An arginine on one of the target's helices stood out at this binding site, where the starting binder paired it with an aspartate and laid a tryptophan against it. The target was a bacterial DUF4242 domain-containing protein, possibly just one domain of it, and the binder was a nanobody. Every structure and binding outcome here was a model's prediction, and none was measured.

Target sequence: MPKYLIARTVPPLTEEETAAAGKRSIAVCEEMGIKWIKSYYSAKDGKFYCEYEAPSVEAIYEHGRRAQLPVDSVSLISGEFDPSMFK

Starting nanobody: QVQLVESGGGLVQAGGSLRLSCAASGSVYRRLMAGWYRQAPGKQRELVAVITSIGTTHYADSVEGRSTISSDNAKNTVYLQLSSLKPEDTAVYYCNANFFFGPSFLSARDYWGQGTQVTVSS

In silico complex, binder last:
């Protein structure tokens, strides 16, 4: 399945709000066959960056709609690089 | 309580244009994502276009280059301009939006309109 990077802008979230959003995301991922790989959070910037495997860009937007999560952008990850590749 | 009301559908000749509107009736705190979907008889509902809370847009391949989604936040209204219409664009078009009804992230709710028919004759 293709991999996508999703940027999300969020207001400051309480612990309860964060937990509820995560539970919604997991439930929708299970329903849609989307694999949530990991997320990075910048509290100061109010940003999440989420990695998913999904069948299409449309599936990512549908996940955001159903999970009621902000979506700023969806980028297809067409390459991944690490320092070992450049030794 | 919020209702989404679509308008602007109708019968149009191939090659023509329509502007669909989706107005929210009621008070909302903030909109997350909104979009337009369509369903032809005997088919699954499919995404046509989305607009995010920060204004980025995405279009289905079948309408990219022939459609524009936009919003007027002062009117709580989302628009879909369709042009170069084809008979295969014939469907009921539904608008969707997620709204907050308070400052809590837990207040978000998902809403659908009742649909507006678009019929494109050859």
């Amino acid at each position: 399945m293709p991999k996508y990077l999703i940027a999300r802008t969020v207001p400051p979230l309480t612990e309860e709000e964060t937990a509820a959003a995560g539970k919604r995301s997991i439930a929708v991922c299970e329903e849609m066959g989307i694999k949530w790989i990991k997320s990075y959070y910048s509290a100061k910037d109010g940003k999440f960056y989420c990695e998913y495997e999904a069948p299409s860009v449309e599936a990512i937007y549908e996940h955001g709609r159903r999970a009621q999560l902000p979506v700023d952008s969806v980028s297809l990850i067409s390459g991944e690089f690490d320092p070992s590749m450049f030794k | 309580q919020v209702q989404l009301v679509e308008s602007g559908g109708g019968l149009v000749q191939a090659g023509g244009s329509l502007r669909l509107s989706c107005a929210a009736s009621g008070s909302v705190y903030r909109r997350l994502m909104a979009g337009w979907y369509r369903q032809a008889p005997g088919k699954q509902r499919e995404l046509v276009a989305v607009i995010t809370s920060i204004g980025t847009t995405h279009y289905a391949d079948s309408v990219e280059g022939r459609s524009t989604i936009s919003s007027d936040n002062a009117k709580n209204t989302v628009y879909l301009q369709l042009s170069s219409l084809k008979p295969e664009d014939t469907a009921v078009y539904y608008c969707n939006a997620n709204f907050f009804f308070g400052p809590s992230f837990l207040s978000a709710r998902d809403y659908w309109g009742q649909g507006t028919q678009v019929t494109v004759s050859s």

Numbering runs sequentially along each chain and follows no antibody scheme. Besides that arginine, Arg65, the target offered helical Glu17 and Tyr61, a loop from Gln68 to Val71, and Asp72 on a strand. All mutations were in the binder, and each variant was built on and compared with the incumbent, the best design so far.

## Variant 1: position 56

The p.Thr56Asn mutant was predicted to bind about as avidly as the starting design, which remained the incumbent. In CDR2, Thr56 hydrogen-bonded to the backbone of target Asp72, and asparagine did likewise. Either small polar side chain apparently sufficed.

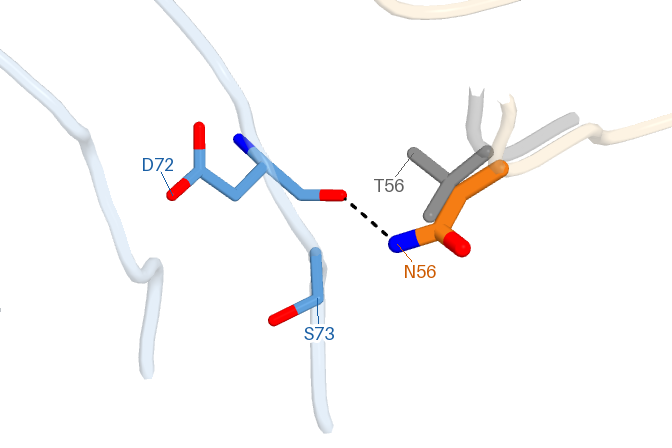
Binder p.Thr56Asn near target Asp72 and Ser73, with the old side chain gray, the new one orange and target residues blue. In every panel, a dashed line is a polar contact in that particular model; a bond that most other predictions lack is treated as absent in the text.

## Variant 2: positions 54 and 58

What p.Ile54Asn with p.His58Trp produced in the model was essentially unaltered binding, and neither was kept. Both lay in CDR2. Asn54 rested against target Asp72 as isoleucine had. Trp58 retained histidine's packing on target Val57 and Tyr61, but lay against Glu58 without the former hydrogen bond. The larger ring may have offset that loss.

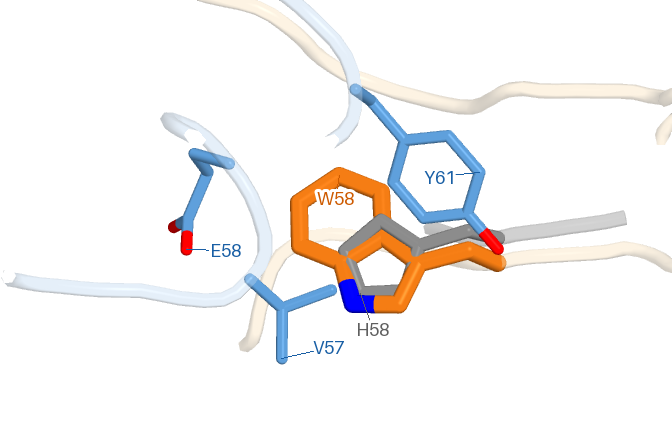
Binder p.His58Trp beside target Val57, Glu58 and Tyr61.

## Variant 3: position 98

When p.Asn98Phe was made, predicted binding worsened, so the incumbent stayed. In CDR3, Asn98 only grazed target Gly64, Arg65 and Gln68. Phenylalanine pressed against target Gln68, Leu69 and Pro70, while binder Ala108 lost its contact with Gln68. The ring may have won its place by crowding its neighbors.

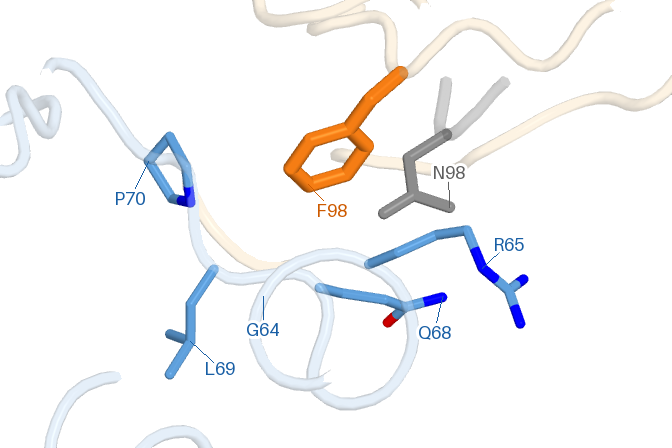
Binder p.Asn98Phe among target Gly64, Arg65, Gln68, Leu69 and Pro70.

## Variant 4: position 98

Next came p.Asn98Arg. The predicted verdict was a large loss, and it was dropped. Where asparagine had sat lightly against the target, arginine left the model unable to place the binder reliably. A long, positive side chain near target Arg65 could plausibly bring both crowding and repulsion.

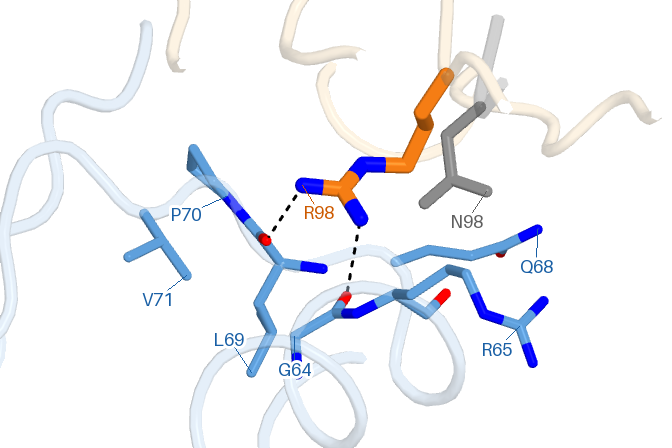
Binder p.Asn98Arg with target Gly64, Arg65 and Gln68 through Val71.

## Variant 5: position 33

The p.Met33Asn variant was expected to bind about as tightly as the incumbent and did not replace it. Met33, in CDR1, lay against target Tyr61, Gly64 and Arg65. Asparagine exchanged that packing for a hydrogen bond to the backbone of target Leu69, seemingly an even trade.

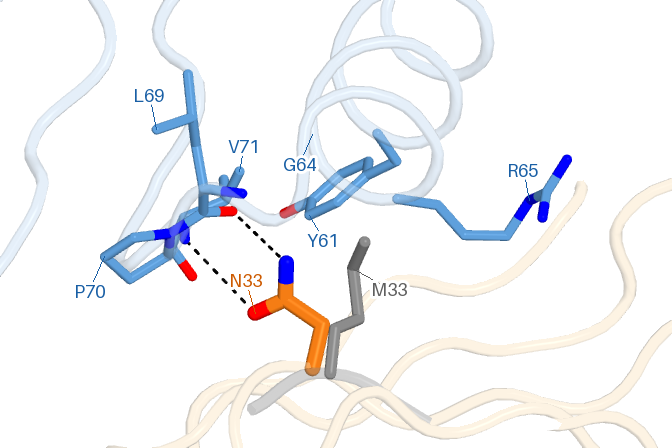
Binder p.Met33Asn near target Tyr61, Gly64, Arg65 and Leu69 through Val71.

## Variant 6: positions 59 and 98

The mutant carrying p.Tyr59Gly and p.Asn98Phe was predicted to bind less avidly and was set aside. Position 59 in CDR2 merely brushed target Glu58 before and after. Phe98 leaned on target Gln68, and binder Phe105 lost its packing and backbone hydrogen bond with target Glu17. Since p.Asn98Phe had also done worse alone, the glycine need not have been responsible.

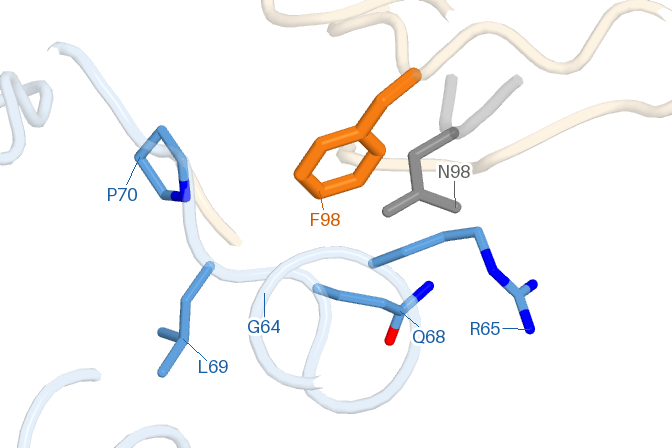
Binder p.Asn98Phe with target Gly64, Arg65 and Gln68 through Pro70.

## Variant 7: position 96

What p.Asn96Thr yielded was little change in predicted binding, leaving the incumbent in place. At the base of CDR3, both side chains rested against target Arg65. Framework Tyr37 of the binder gained a hydrogen bond to target Glu62, with no evident benefit.

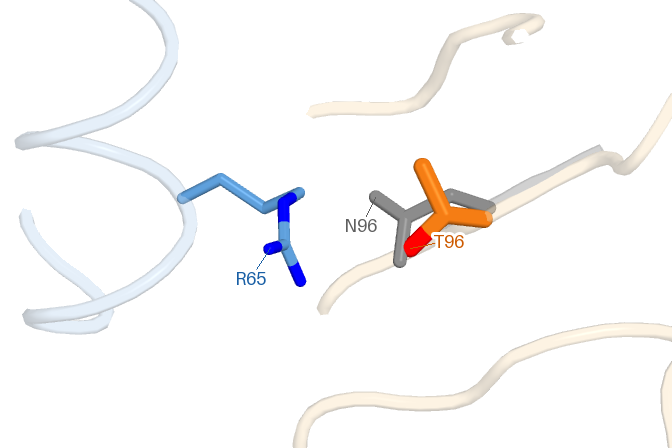
Binder p.Asn96Thr beside target Arg65.

## Variant 8: position 98

With p.Asn98Tyr, the binder was expected to bind far worse, and the mutation was discarded. Unlike the lightly engaged asparagine, tyrosine packed against target Gln68 and Leu69 and hydrogen-bonded to their backbone. However, binder Met33 lost touch with target Gly64, and binder Ala108 with Gln68. Attractive local contacts probably could not pay for accommodating a bulky ring.

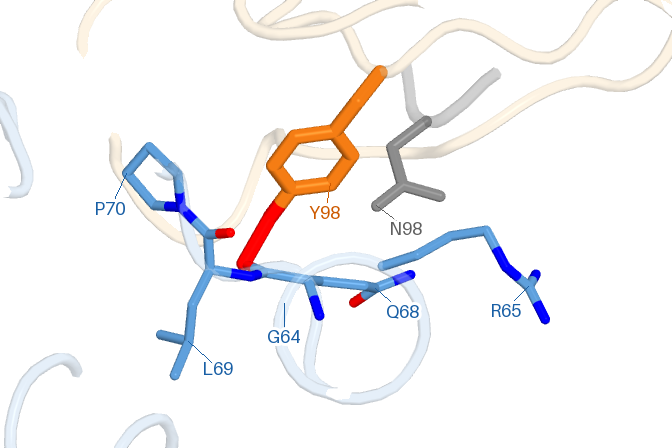
Binder p.Asn98Tyr among target Gly64, Arg65, Gln68, Leu69 and Pro70.

## Variant 9: positions 32 and 58

For p.Leu32Ile with p.His58Tyr, the computed verdict was neutral, and the incumbent stood. Ile32 in CDR1 preserved leucine's nonpolar contact with target Pro70. Tyr58 lay against target Val57, Glu58 and Tyr61 and kept the hydrogen bond to Glu58. Both replacements largely repeated the chemistry already there.

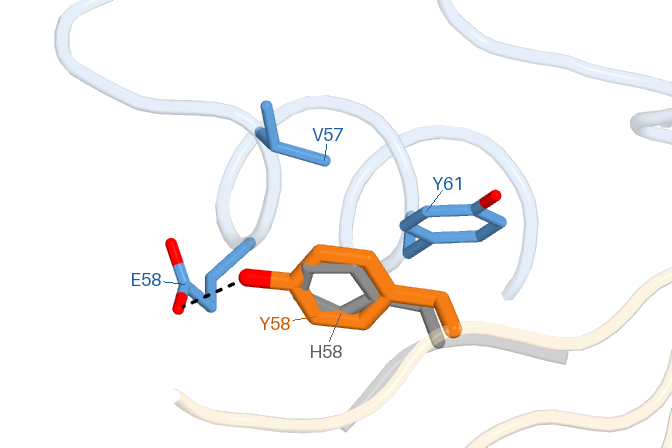
Binder p.His58Tyr beside target Val57, Glu58 and Tyr61.

## Variant 10: positions 32 and 108

The variant combining p.Leu32Met and p.Ala108Leu was predicted to bind less tightly and was not retained. Met32 still met target Pro70. In CDR3, Leu108 extended alanine's contact with target Gln68 to Leu69, and its backbone hydrogen-bonded to Gln68. Binder Met33 shifted from target Gly64 toward Val71. These contacts did not explain the decline or single out either mutation.

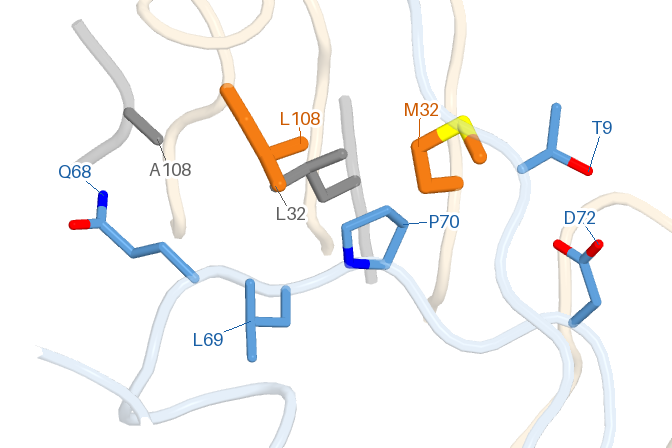
Binder p.Ala108Leu and p.Leu32Met near target Thr9, Gln68, Leu69, Pro70 and Asp72.

## Variant 11: position 104

The p.Ser104Thr mutant was expected to bind much as the incumbent did, and it was not adopted. Ser104 in CDR3 hydrogen-bonded to target Glu17, whereas threonine hardly reached it. That bond seemed dispensable, perhaps because the backbone of binder Phe105 also held Glu17.

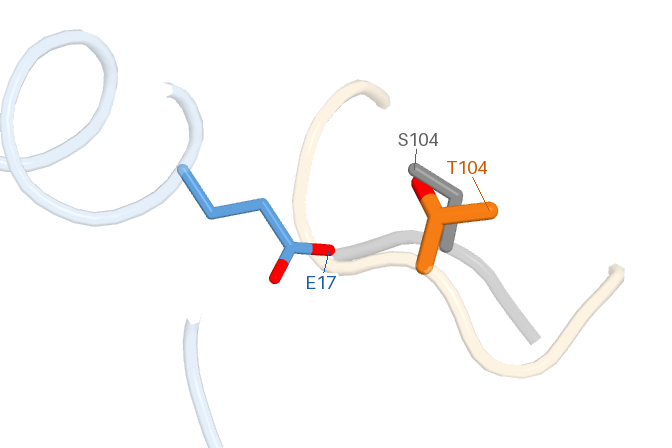
Binder p.Ser104Thr beside target Glu17.

## Variant 12: position 98

Modelled binding was about the same after p.Asn98Leu, so asparagine stayed. Leucine made firmer contact with target Gln68, while binder Ala108 lost its packing there and binder Phe105 lost its packing on target Glu17. Being uncharged and close to asparagine in size, leucine presumably fitted where the rings and arginine had struggled.

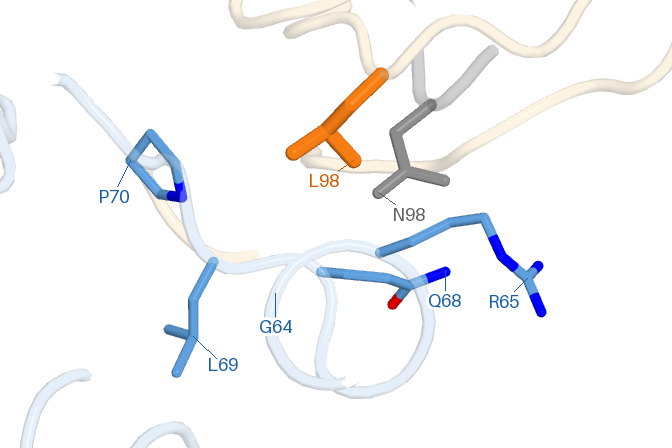
Binder p.Asn98Leu among target Gly64, Arg65, Gln68, Leu69 and Pro70.

## Variant 13: positions 54 and 104

When p.Ile54His and p.Ser104Tyr were made together, predicted binding fell, and both were dropped. His54 added a hydrogen bond to the existing contact with target Asp72. Tyr104 gave up serine's bond to target Glu17, and binder Phe105 no longer packed there. Threonine had lost the same bond without cost, so tyrosine's bulk was a possible cause, though histidine could not be excluded.

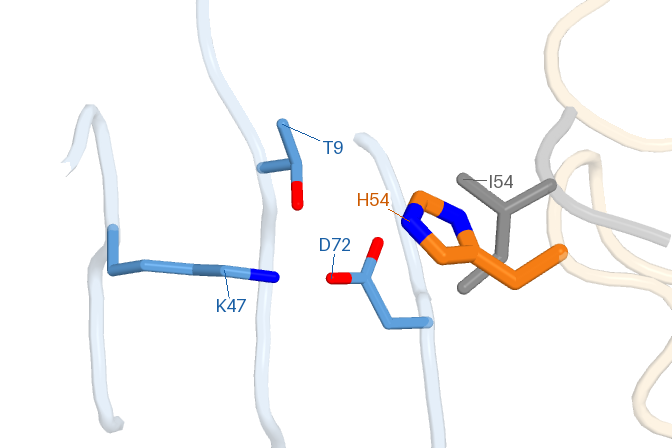
Binder p.Ile54His near target Thr9, Lys47 and Asp72.

## Variant 14: positions 99 and 106

Then came p.Phe99Ile with p.Leu106Asp. The predicted verdict was a gain, and this variant became the incumbent. Both lay in CDR3, where position 99 had no lasting target contact before or after. Asp106 kept leucine's contact with target Glu17 and added a salt bridge to Arg24 on the same helix. That charge pairing was the likelier explanation, but neither mutation was tried alone, and Ile99 might have altered the loop's shape.

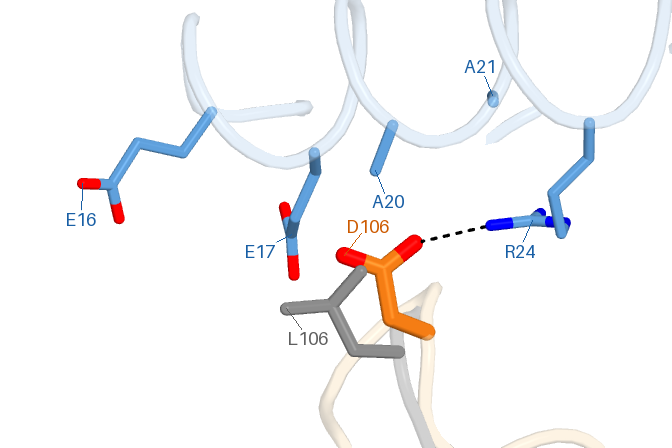
Binder p.Leu106Asp near target Glu16, Glu17, Ala20, Ala21 and Arg24.

## Variant 15: position 100

The p.Phe100Met variant was predicted to bind more tightly and became the incumbent, carrying Ile99 and Asp106 with it. Phe100 in CDR3 had made no persistent target contact, whereas methionine settled against target Pro11, as did binder Arg30. Meanwhile, binder Met33 exchanged target Tyr61 for Val71, and binder Phe105 left target Ala21. A flexible nonpolar chain may have reached the proline more easily than a rigid ring.

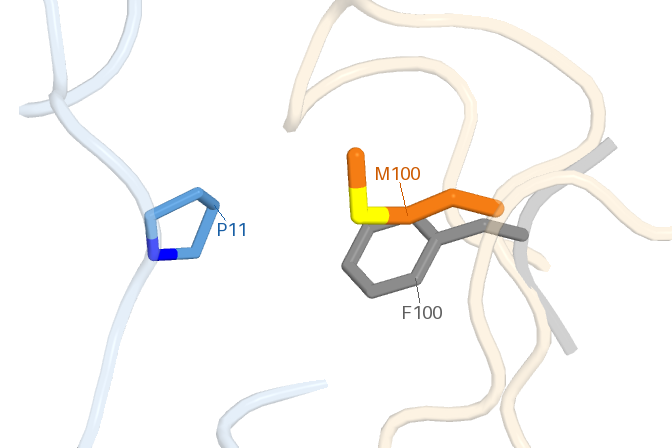
Binder p.Phe100Met beside target Pro11.

## Variant 16: positions 98 and 108

The mutant with p.Asn98Ala and p.Ala108Asp was expected to bind far less avidly, and the incumbent was kept. In that incumbent, Asn98 hydrogen-bonded to the backbone of target Arg65 and packed against Arg65 and Gln68. Alanine sustained none of this. Asp108 replaced alanine's packing on Gln68 with a hydrogen bond from its own backbone, and the binder also lost contacts from Arg30 and Met100 to target Pro11 and from Leu32 to Pro70. Removing the asparagine may have loosened CDR3, although the aspartate could have contributed.

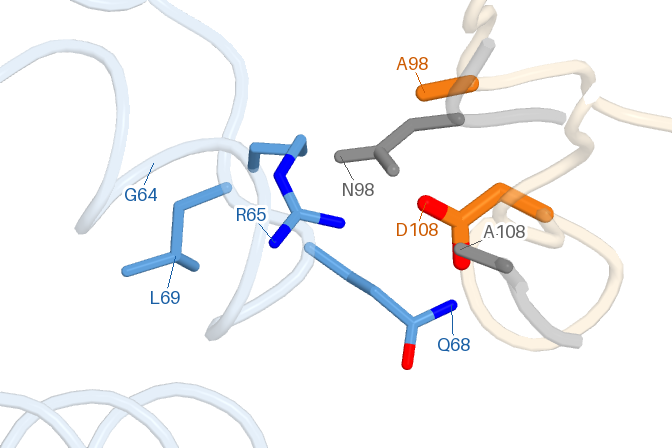
Binder p.Asn98Ala and p.Ala108Asp near target Gly64, Arg65, Gln68 and Leu69.

## Variant 17: position 98

What p.Asn98Lys produced was much weaker predicted binding, so it was discarded. Asparagine's hydrogen bond and packing at target Arg65 gave way to a complex with no trustworthy arrangement. This echoed arginine, again suggesting that a long, positive side chain was ill suited here.

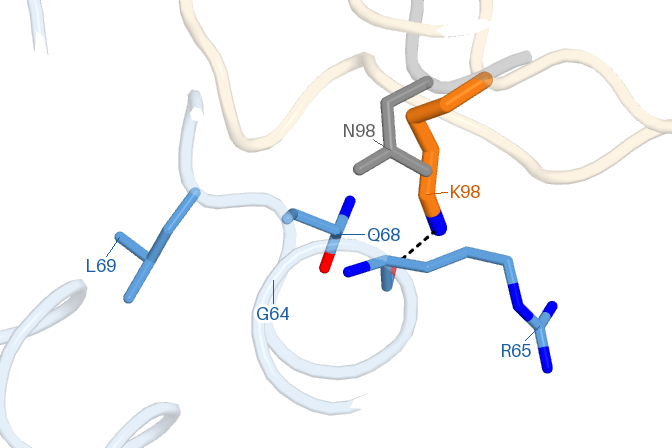
Binder p.Asn98Lys with target Gly64, Arg65, Gln68 and Leu69.

## Variant 18: positions 33 and 54

With p.Met33Leu and p.Ile54Val, the binder was expected to bind about equally well, and the incumbent remained. Leu33 lay against target Tyr61 and Arg65 instead of Gly64 and Val71, and Val54 kept the contact with target Asp72. Binder Arg30 and Met100 left target Pro11, while binder Leu47 and His58 gained packing on target Glu58, perhaps in compensation.

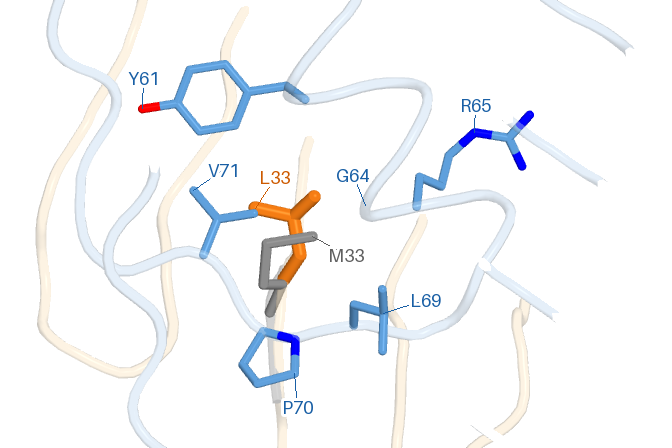
Binder p.Met33Leu near target Tyr61, Gly64, Arg65 and Leu69 through Val71.

## The final design and the target's preferences

The best design overall was variant 15, carrying p.Phe99Ile, p.Phe100Met and p.Leu106Asp. It was predicted to bind far better than the start, with a confidently modelled interface.

Final nanobody: QVQLVESGGGLVQAGGSLRLSCAASGSVYRRLMAGWYRQAPGKQRELVAVITSIGTTHYADSVEGRSTISSDNAKNTVYLQLSSLKPEDTAVYYCNANIMFGPSFDSARDYWGQGTQVTVSS

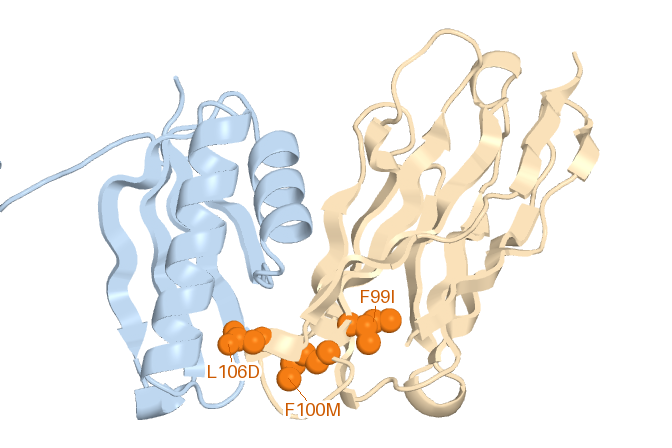
The final complex, with the target pale blue, the binder pale orange and side chains that differ from the start as orange spheres.

The predictions favored an interface carried largely by CDR3. Binder Phe105 spread its ring over target Pro11, Leu13, Glu17, Leu69 and Pro70, while binder Asp110 and Trp112 met target Arg65, though none of these was mutated. The gains came with flexible, nonpolar Met100 near target Pro11 and, alongside Ile99, acidic Asp106 facing target Arg24.

CDR1 and CDR2 appeared more forgiving. The models accepted leucine or isoleucine at binder position 32, medium-sized side chains at 33 and 54, a small polar one at 56, and an aromatic ring at 58.

Binder position 98 was the most sensitive of those tried. The predictions favored a compact, uncharged side chain there, keeping asparagine and tolerating leucine, and argued against aromatic rings and positive charges. Less certainly, because these came in pairs, they discouraged alanine at 98, tyrosine at 104 and anything larger than alanine at 108.